Reshaping an antibody interface against a DUF167 protein

The starting design is an antibody Fv whose heavy chain (HC) and light chain (LC) sit across a helix and neighbouring strands of the target, a DUF167 domain-containing protein from the Parcubacteria group.

Target sequence: MKEYRIKVLAEQKRESVERARDGRLLVSVNAKRVEGRANERARGLVAEFLSVPVCDVSIVRGHNLPTKTIRVRTA

Starting design: VH: QVQLQQPGAELVKPGASVKLSCKASGYDFELAIMNWVKQRPGQGLEWIGNILPFIDRINYNERFKSKATLTVDTSSSTAYMQLSSLTSDDSAVYYCARSYHVSNHEFYWGQGTLVTVSA VL: EIVMTQAAPSVPVTPGESVSISCRSSKSLLSSNGILRLYWFLQRPGQSPQLLIYRGSNRASGVPDRFSGSGSGTAFTLRISRVEAEDVGVYYCLQTDETSWTFGAGTKLELK

In silico complex, binder last:
């Protein structure tokens, strides 16, 4: 399993996963910043980017913060 | 713009190995999946495997696990496929293809490398 | 493992006609996220494959609107309205599961 730091930008017109200057993944989602919707969409985009099932991607720290740590099951 | 550069041809002897290259430009190499595809003359496309450099994840088609080895060099944005123990069945065109990325849904293909295995 | 079937190995066509090319999967290609993991490619003679349709029905950049993809679950269709000479080649469907990808065997579009 590997852990990655991401920054989630909610309420964006275009969805993307990009590399930030500091090495984090910058995850832009078109979901609202309420009731975990942005977190769920961010998990979906990361899973799609990594080509893994969504159930293999979890947020392990920073649920209520823009900067989060995700854990990915790689095997 | 996305470009994938492959050598045009490789001539190799039976029993040898060859390492095919695919140099990428125009995108963040680590954040997209690189695929390898085989096409024998007059035949269809066969997926060999892929690699996602960001997490070093490699998937192989079971039929190619003992034949192909996928690697990358992120400093040169180059993907490699080594084919071992070559036989005439390995004579084919081998394509690299960058598959879907979440920020760009389109696939991009190299021009292919013709590998000819002959004595 | 998912089997992709293109039942017709070739389809003859007269320029100006409309044609449909079929592809079937042994398993649903709809992901848990609602994404249809189905793609169509054209390979013209002597060329690399070219993406036509991604995620079941979305045209790739530069692909004319006379190409359209449809279908759901396990049955898929590529439709080409008003076929032109440049449309000659072999059409492949592709499924993109997370760990294993499968091309169909291809359908050759030929001018009569």
């Amino acid at each position: 399993m590997k852990e990655y730091r991401i920054k989630v930008l909610a309420e964006q017109k275009r969805e993307s996963v990009e590399r930030a200057r500091d090495g984090r993944l910058l995850v832009s989602v078109n979901a609202k910043r309420v009731e975990g919707r942005a977190n769920e969409r961010a998990r979906g985009l990361v899973a799609e980017f990594l080509s893994v099932p969504v159930c293999d991607v979890s947020i392990v720290r920073g649920h209520n913060l823009p900067t989060k740590t995700i854990r990915v099951r790689t095997a | 713009q996305v470009q994938l550069q492959q050598p045009g041809a490789e001539l190799v002897k039976p029993g040898a190995s060859v390492k095919l290259s695919c140099k990428a430009s125009g995108y963040d190499f680590e954040l997209a999946i690189m695929n390898w595809v085989k096409q024998r003359p007059g035949q269809g496309l066969e997926w060999i495997g892929n690699i996602l450099p960001f997490i070093d994840r490699i998937n192989y088609n079971e039929r190619f696990k003992s034949k192909a080895t996928l690697t990358v060099d992120t400093s040169s944005s180059t993907a490699y496929m080594q084919l071992s123990s070559l036989t005439s069945d390995d004579s084919a065109v081998y394509y690299c293809a960058r598959s879907y990325h979440v920020s760009n849904h389109e696939f991009y293909w190299g021009q292919g490398t013709l590998v000819t295995v002959s004595a | 493992e998912i089997v992709m079937t293109q039942a017709a190995p070739s389809v003859p066509v007269t320029p100006g006609e409309s044609v449909s090319i079929s592809c079937r999967s042994s398993k649903s290609l709809l992901s848990s996220n609602g994404i249809l993991r189905l793609y169509w490619f054209l390979q013209r003679p002597g060329q690399s494959p070219q993406l036509l349709i991604y995620r079941g029905s979305n045209r790739a950049s530069g692909v004319p609107d006379r190409f359209s993809g449809s279908g759901s679950g396990t049955a898929f269709t590529l439709r080409i309205s008003r076929v032109e000479a440049e449309d000659v080649g072999v059409y492949y469907c592709l499924q993109t599961d997370e760990t294993s990808w499968t091309f169909g065997a291809g359908t050759k579009l030929e001018l009569k």

Numbering runs sequentially along each chain rather than following an antibody scheme. Antibody residues carry HC or LC, and unprefixed residues belong to the target. Every structure here, and every gain, loss or lack of change in binding, is computed rather than measured.

The heavy chain supplies the hydrophobic centre of the interface. In CDR-H2, HC Leu52, HC Phe54 and HC Ile55 gather around Leu50 on the helix, with HC Phe54 also reaching Tyr4 and Leu25 on the strands. HC Leu31 in CDR-H1 and HC His101 in CDR-H3 meet Phe49, while HC Val102 lies against Val17 and Leu45. Around this centre, HC Asp28 and HC Glu30 form salt bridges with Arg19, and LC Arg55 forms one with Glu48. Each mutant is made from, and compared with, the best design so far, called the baseline.

The first mutant, HC L31F, leaves predicted affinity about the same. The leucine lies against Glu18, Arg19 and Phe49, and phenylalanine keeps these neighbours while extending to Leu25. Elsewhere, LC Asn33 gains contacts with Arg41 and Gly44, but HC His101 leaves Phe49. The site appears to accept a larger hydrophobic group without rewarding it, and the leucine stays.

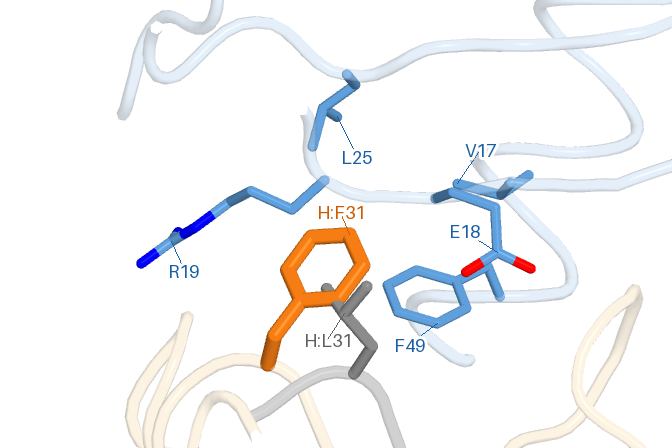
HC L31F beside Glu18, Arg19, Leu25 and Phe49, with the old side chain in gray, the new one in orange and target residues in blue. These views use one predicted model apiece and draw its polar contacts as dashes; the description keeps to bonds found in a majority of the models.

HC L52R/S103F with LC N33D is predicted to bind far more weakly. In the baseline, HC Leu52 rests on Leu50, HC Ser103 meets Ser16, and LC Asn33 grazes Val54. The mutant cannot be placed reliably, so its contacts are unknown. A charge beside the hydrophobic Leu50 is one plausible cost, but the three effects cannot be separated.

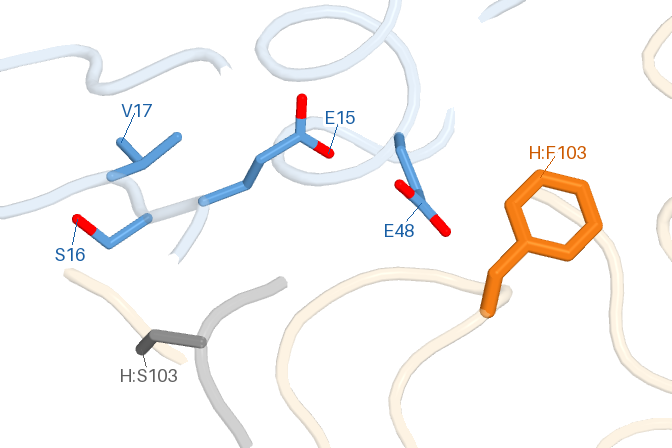
HC S103F, overlaid on the baseline pose, near Glu15, Ser16 and Val17.

With HC I33Y/S103F and LC I35L, predicted affinity is lower. HC Ile33 originally skims Phe49 and Ser51, and LC Ile35 just reaches Glu48. The new aromatic rings may need more space than the interface offers, although the mutant's pose is too uncertain to show this.

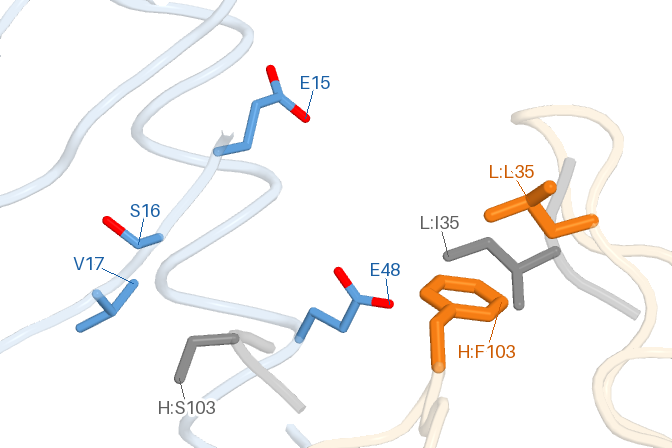
HC S103F and LC I35L, overlaid on the baseline pose, with Glu15, Ser16, Val17 and Glu48.

LC R55K makes little difference to the modelled interaction. Lysine preserves the positive charge in CDR-L2, yet it loses arginine's salt bridge to Glu48 and finds no lasting partner. That bridge probably contributes little, as is common for ion pairs that compete with water. The starting design remains the baseline.

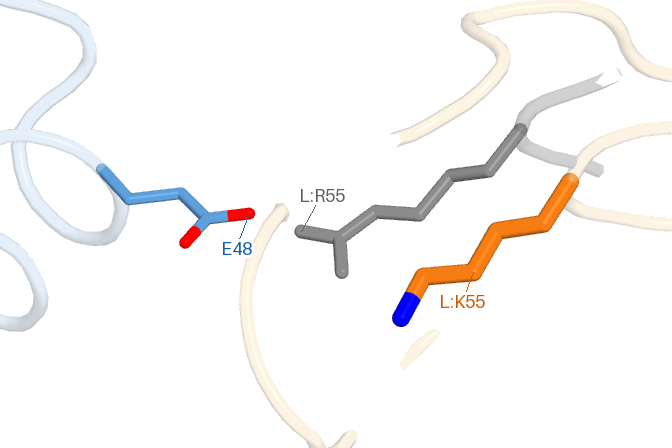
LC R55K next to Glu48.

HC L52F is predicted to boost binding greatly. Where leucine contacts only Leu50, phenylalanine spans both Phe49 and Leu50. LC Ile35 also settles against Glu48, while HC His101 draws away from Phe49. The gain belongs to this single replacement, probably because a broad, rigid ring covers the helix's hydrophobic face more completely. This mutant becomes the baseline.

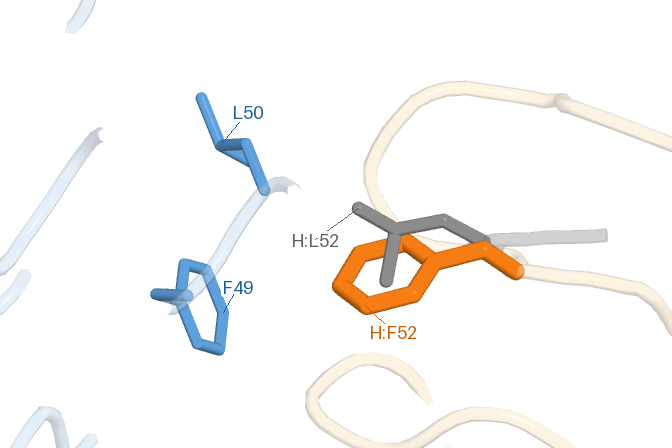
HC L52F alongside Phe49 and Leu50.

The modelled interaction gets weaker with HC Y100L. The tyrosine does two jobs, lying against Phe49 and hydrogen bonding to the backbone of Val17, and leucine sustains neither. A salt bridge from HC Asp56 to Lys2 and the contact of LC Ile35 with Glu48 also go. Hydrophobicity alone seems insufficient here, perhaps because leucine is shorter and has no polar tip.

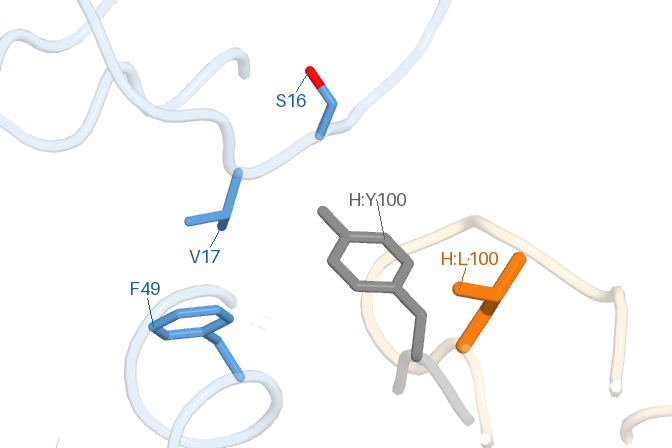
HC Y100L with Ser16, Val17 and Phe49.

For HC F52S/I55L/S103F, predicted affinity decreases sharply. HC Ser52 gives up the ring's contacts with Phe49 and Leu50, while HC Leu55 still meets Leu50. HC Phe103 lies against Glu15 and Leu45, where serine only brushed Glu15. The antibody shifts, gaining light-chain contacts but losing heavy-chain ones with Glu18, Arg19 and Leu25. Removal of HC Phe52 is a likely contributor, given its earlier effect.

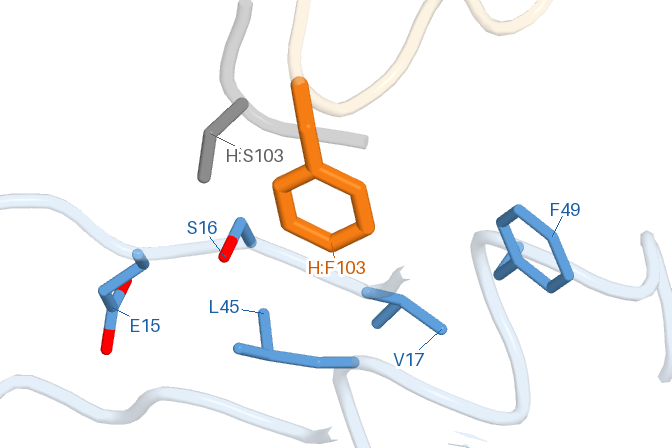
HC S103F among Glu15, Val17, Leu45 and Phe49.

HC S103Y on its own is predicted to diminish binding severely. The serine makes only a glancing contact with Glu15, yet with tyrosine no dependable pose emerges. This suggests that a large ring fits poorly here unless the antibody moves, which may also have burdened the mutants containing HC S103F. A residue with little contact is not necessarily free to change.

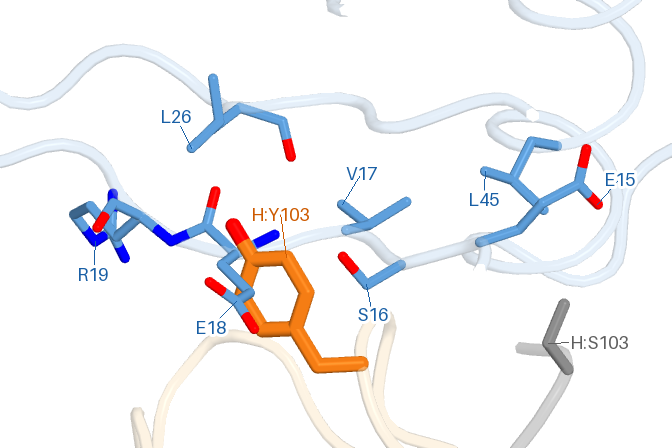
HC S103Y, overlaid on the baseline pose, near Glu15, Ser16, Val17 and Leu45.

Predicted affinity holds roughly steady with LC I35V. Valine, one carbon smaller, loosens the contact with Glu48, and the bridge between HC Asp56 and Lys2 disappears. Neither interaction seems decisive, and the baseline is unchanged.

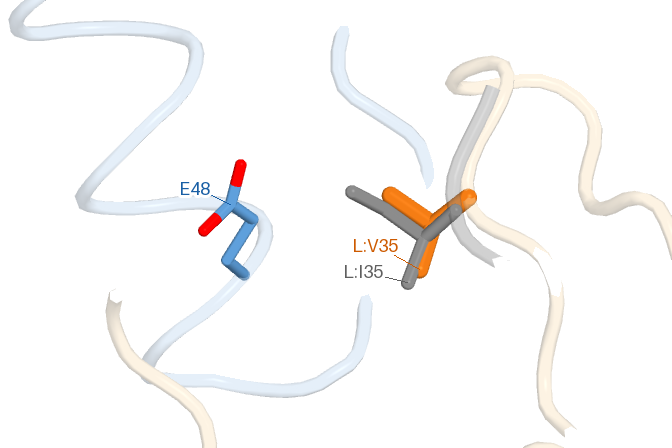
LC I35V beside Glu48.

Combining HC I55P/Y100F with LC R55S makes the modelled interaction much weaker. The original residues contact Leu50, Val17, Phe49 and Glu48, but the mutant has no trustworthy pose for comparison. Phenylalanine lacks the hydroxyl of HC Tyr100, serine cannot form a salt bridge, and proline may distort CDR-H2. Their shares in the loss are unknown.

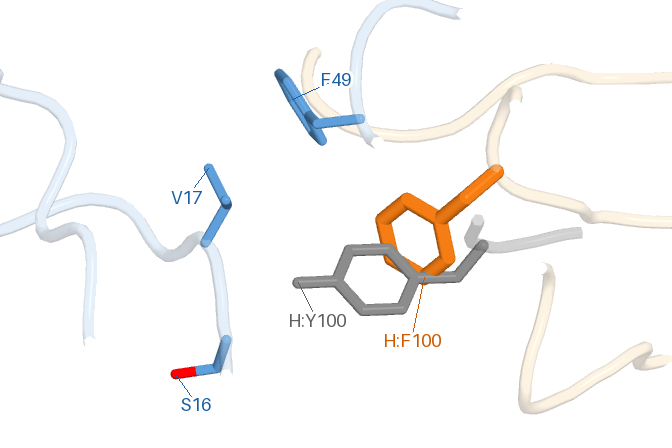
HC Y100F, overlaid on the baseline pose, with Ser16, Val17 and Phe49.

HC Y100Q with LC I35L/E98D is predicted to bind about as tightly as the baseline. HC Gln100 loses the hydrogen bond to Val17 but, unlike leucine, stays against Phe49. LC Leu35 maintains contact with Glu48, and LC Asp98 settles on Ser51, which the glutamate only skimmed. HC His101 gains a contact with Glu48 and a hydrogen bond to Ser51. Holding Phe49 may be enough, or the added contacts may compensate. These replacements are not carried forward.

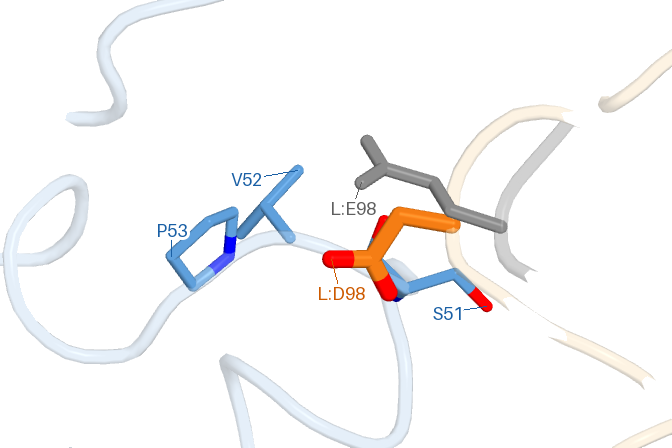
LC E98D near Ser51, Val52 and Pro53.

Predicted affinity is far lower for HC L31R/I55P/R57Y. In the baseline, HC Leu31 nestles among Glu18, Arg19, Leu25 and Phe49, HC Ile55 leans on Leu50, and HC Arg57 hydrogen bonds to the Leu50 backbone. The mutant's placement is uncertain. An arginine in a partly hydrophobic site beside the positive Arg19 could be costly, as could proline's restriction of the loop.

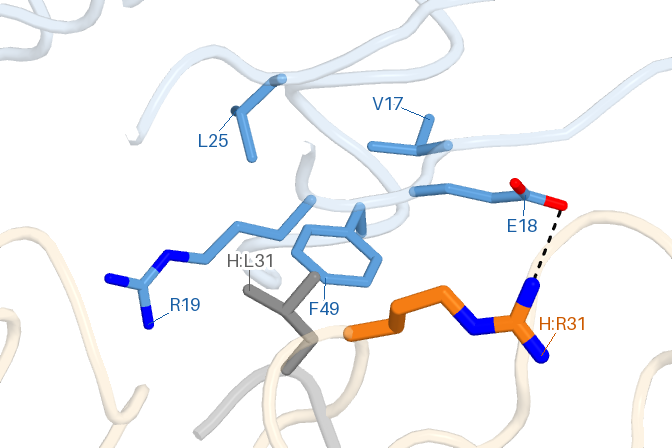
HC L31R among Glu18, Arg19, Leu25 and Phe49.

HC S103T/N104I with LC R55I is predicted to bind much more weakly. The light contacts of HC Ser103 with Glu15 and HC Asn104 with Arg14 vanish, along with the bridge from LC Arg55 to Glu48, and none of the new residues engages the target consistently. The pose moves, separating HC Leu31 from Leu25 and HC Asp56 from Lys2. Adjacent beta-branched residues might reshape CDR-H3, but this mutant does not isolate a cause.

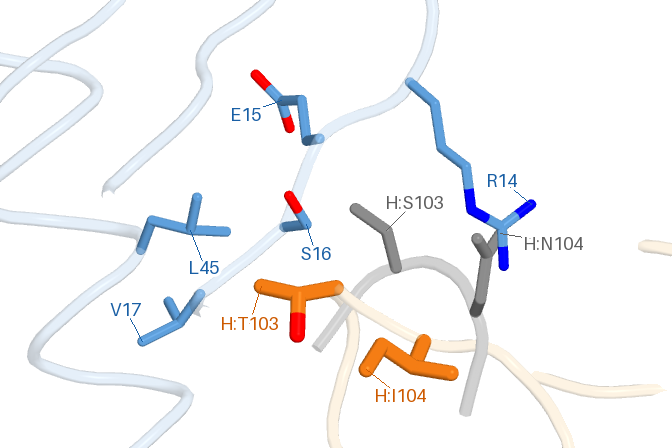
HC S103T/N104I near Arg14, Glu15 and Ser16.

With HC F54L/N104P and LC I35V, predicted affinity increases. HC Leu54 retains the ring's contacts with Tyr4, Leu25 and Phe49 but releases Leu50. HC Pro104 has no persistent partner, and LC Val35 still meets Glu48. HC Val102 leaves Val17, and LC Arg55 loses its salt bridge. The contacts do not explain the gain, although proline might help by stiffening CDR-H3. All three replacements enter the baseline.

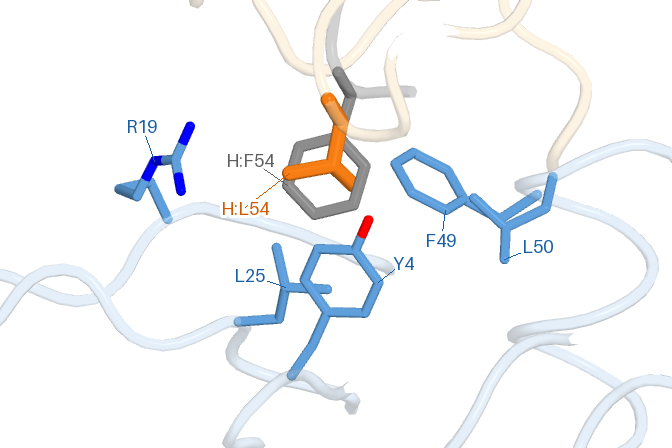
HC F54L with Tyr4, Leu25, Phe49 and Leu50.

HC L31A/L54M with LC E98I is predicted to diminish binding. HC Met54 keeps the leucine's neighbours and adds a backbone hydrogen bond to Tyr4, while LC Ile98 extends the contact at Pro53 to Ser51 and Val52. HC Arg57 and HC Val102 also gain contacts. HC Ala31, however, loses Glu18 and Leu25 and scarcely reaches Arg19 and Phe49. The space it leaves may outweigh these additions.

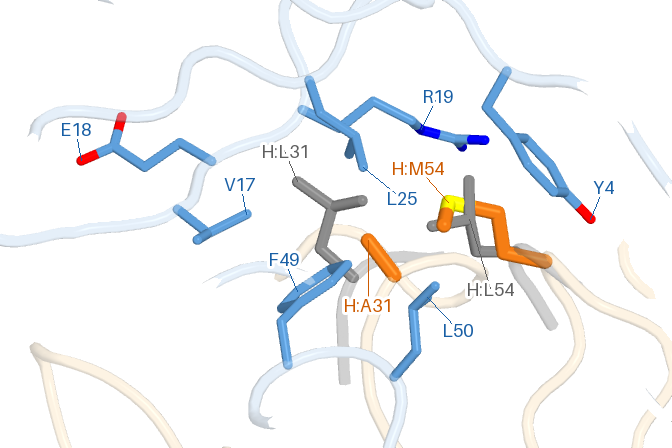
HC L31A/L54M among Tyr4, Glu18, Arg19, Leu25 and Phe49.

For HC M34T/H101N with LC D97V, the modelled interaction gets stronger. HC His101 only grazes Glu48, Phe49 and Ser51, whereas asparagine lies against Phe49 and hydrogen bonds to its backbone and to Ser51. HC Val102 gains Val17 and Glu48, and HC Ser103 hydrogen bonds to Arg14, although HC Leu54 leaves Leu25 and LC Glu98 leaves Pro53. The other two replaced positions have no stable target contact before or after. A compact amide plausibly suits the end of the helix, but indirect help from its companions cannot be excluded. All three are carried forward.

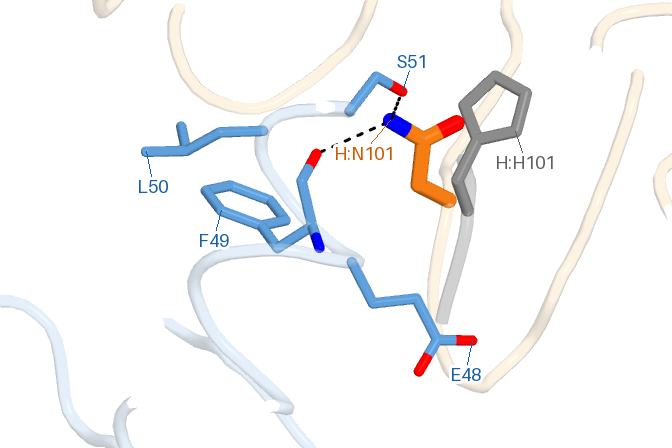
HC H101N beside Glu48, Phe49, Leu50 and Ser51.

HC F52S/V102A/S103P brings a large decrease in predicted affinity. HC Ser52 again gives up Phe49 and Leu50. HC Ala102 keeps Val17 and Phe49 but falls short of Leu45 and Glu48, and HC Pro103 trades the hydrogen bond to Arg14 for contact with Glu15. HC Leu54 also loses Phe49, and HC Asn101 its bond to that residue's backbone. Together, the replacements appear to uncover too much of the helix.

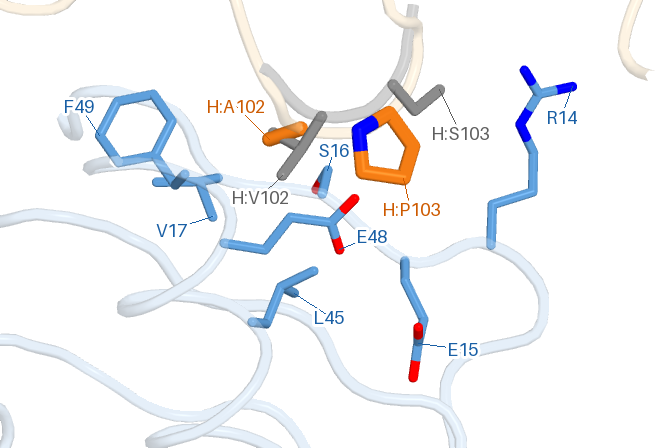
HC V102A/S103P with Arg14, Glu15, Val17, Leu45, Glu48 and Phe49.

HC E30A has essentially no effect on predicted affinity. Alanine reduces the salt bridge with Arg19 to a faint contact, and HC Ser103 loses its hydrogen bond to Arg14. HC Asp28 also pairs with Arg19, which may make the glutamate redundant. The baseline is retained.

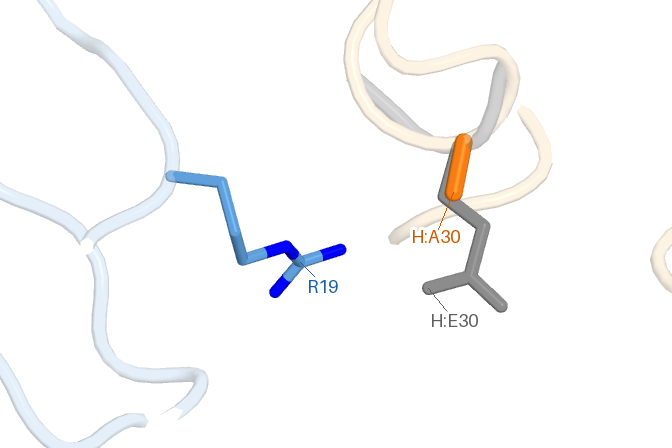
HC E30A next to Arg19.

The best design overall carries HC M34T/L52F/F54L/H101N/N104P and LC I35V/D97V. It is predicted to bind far more tightly than the starting design, and its interface is modelled with confidence.

Final design: VH: QVQLQQPGAELVKPGASVKLSCKASGYDFELAITNWVKQRPGQGLEWIGNIFPLIDRINYNERFKSKATLTVDTSSSTAYMQLSSLTSDDSAVYYCARSYNVSPHEFYWGQGTLVTVSA VL: EIVMTQAAPSVPVTPGESVSISCRSSKSLLSSNGVLRLYWFLQRPGQSPQLLIYRGSNRASGVPDRFSGSGSGTAFTLRISRVEAEDVGVYYCLQTVETSWTFGAGTKLELK

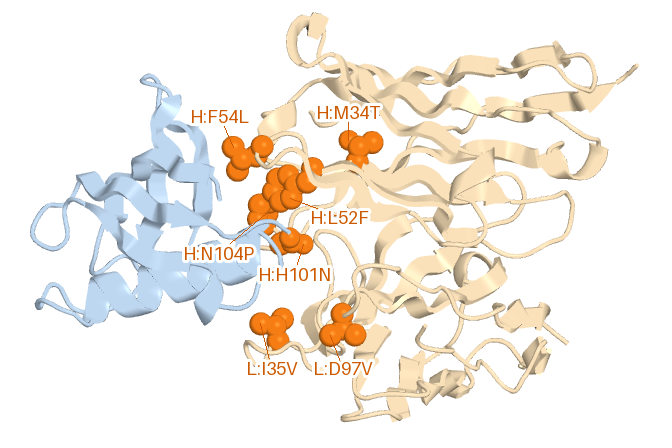
The final complex, with the target in pale blue, the antibody in pale orange and side chains that differ from the start as orange spheres.

The predictions favor, above all, close hydrophobic coverage of Phe49 and Leu50. Phenylalanine at HC 52 has the clearest support. Around it, they favor leucine or phenylalanine at HC 31, hydrophobic residues at HC 54 and HC 55 facing Tyr4 and the helix, and valine at HC 102 against Val17 and Leu45. In CDR-H3, the preferred residues combine contact with Phe49 and hydrogen bonding: tyrosine at HC 100 and asparagine at HC 101. The evidence for HC Asn101, like that for HC Leu54 and HC Pro104, comes only from combined replacements.

The predictions argue against leucine at HC 100 and a large ring at HC 103, where serine remains preferred. Less directly, they disfavor small or charged residues at HC 31 and HC 52, and proline at HC 55. The salt bridges from HC Glu30 to Arg19 and from LC Arg55 to Glu48 can each be lost at little predicted cost, so a well-fitted hydrophobic centre takes priority over the charge pairs around it.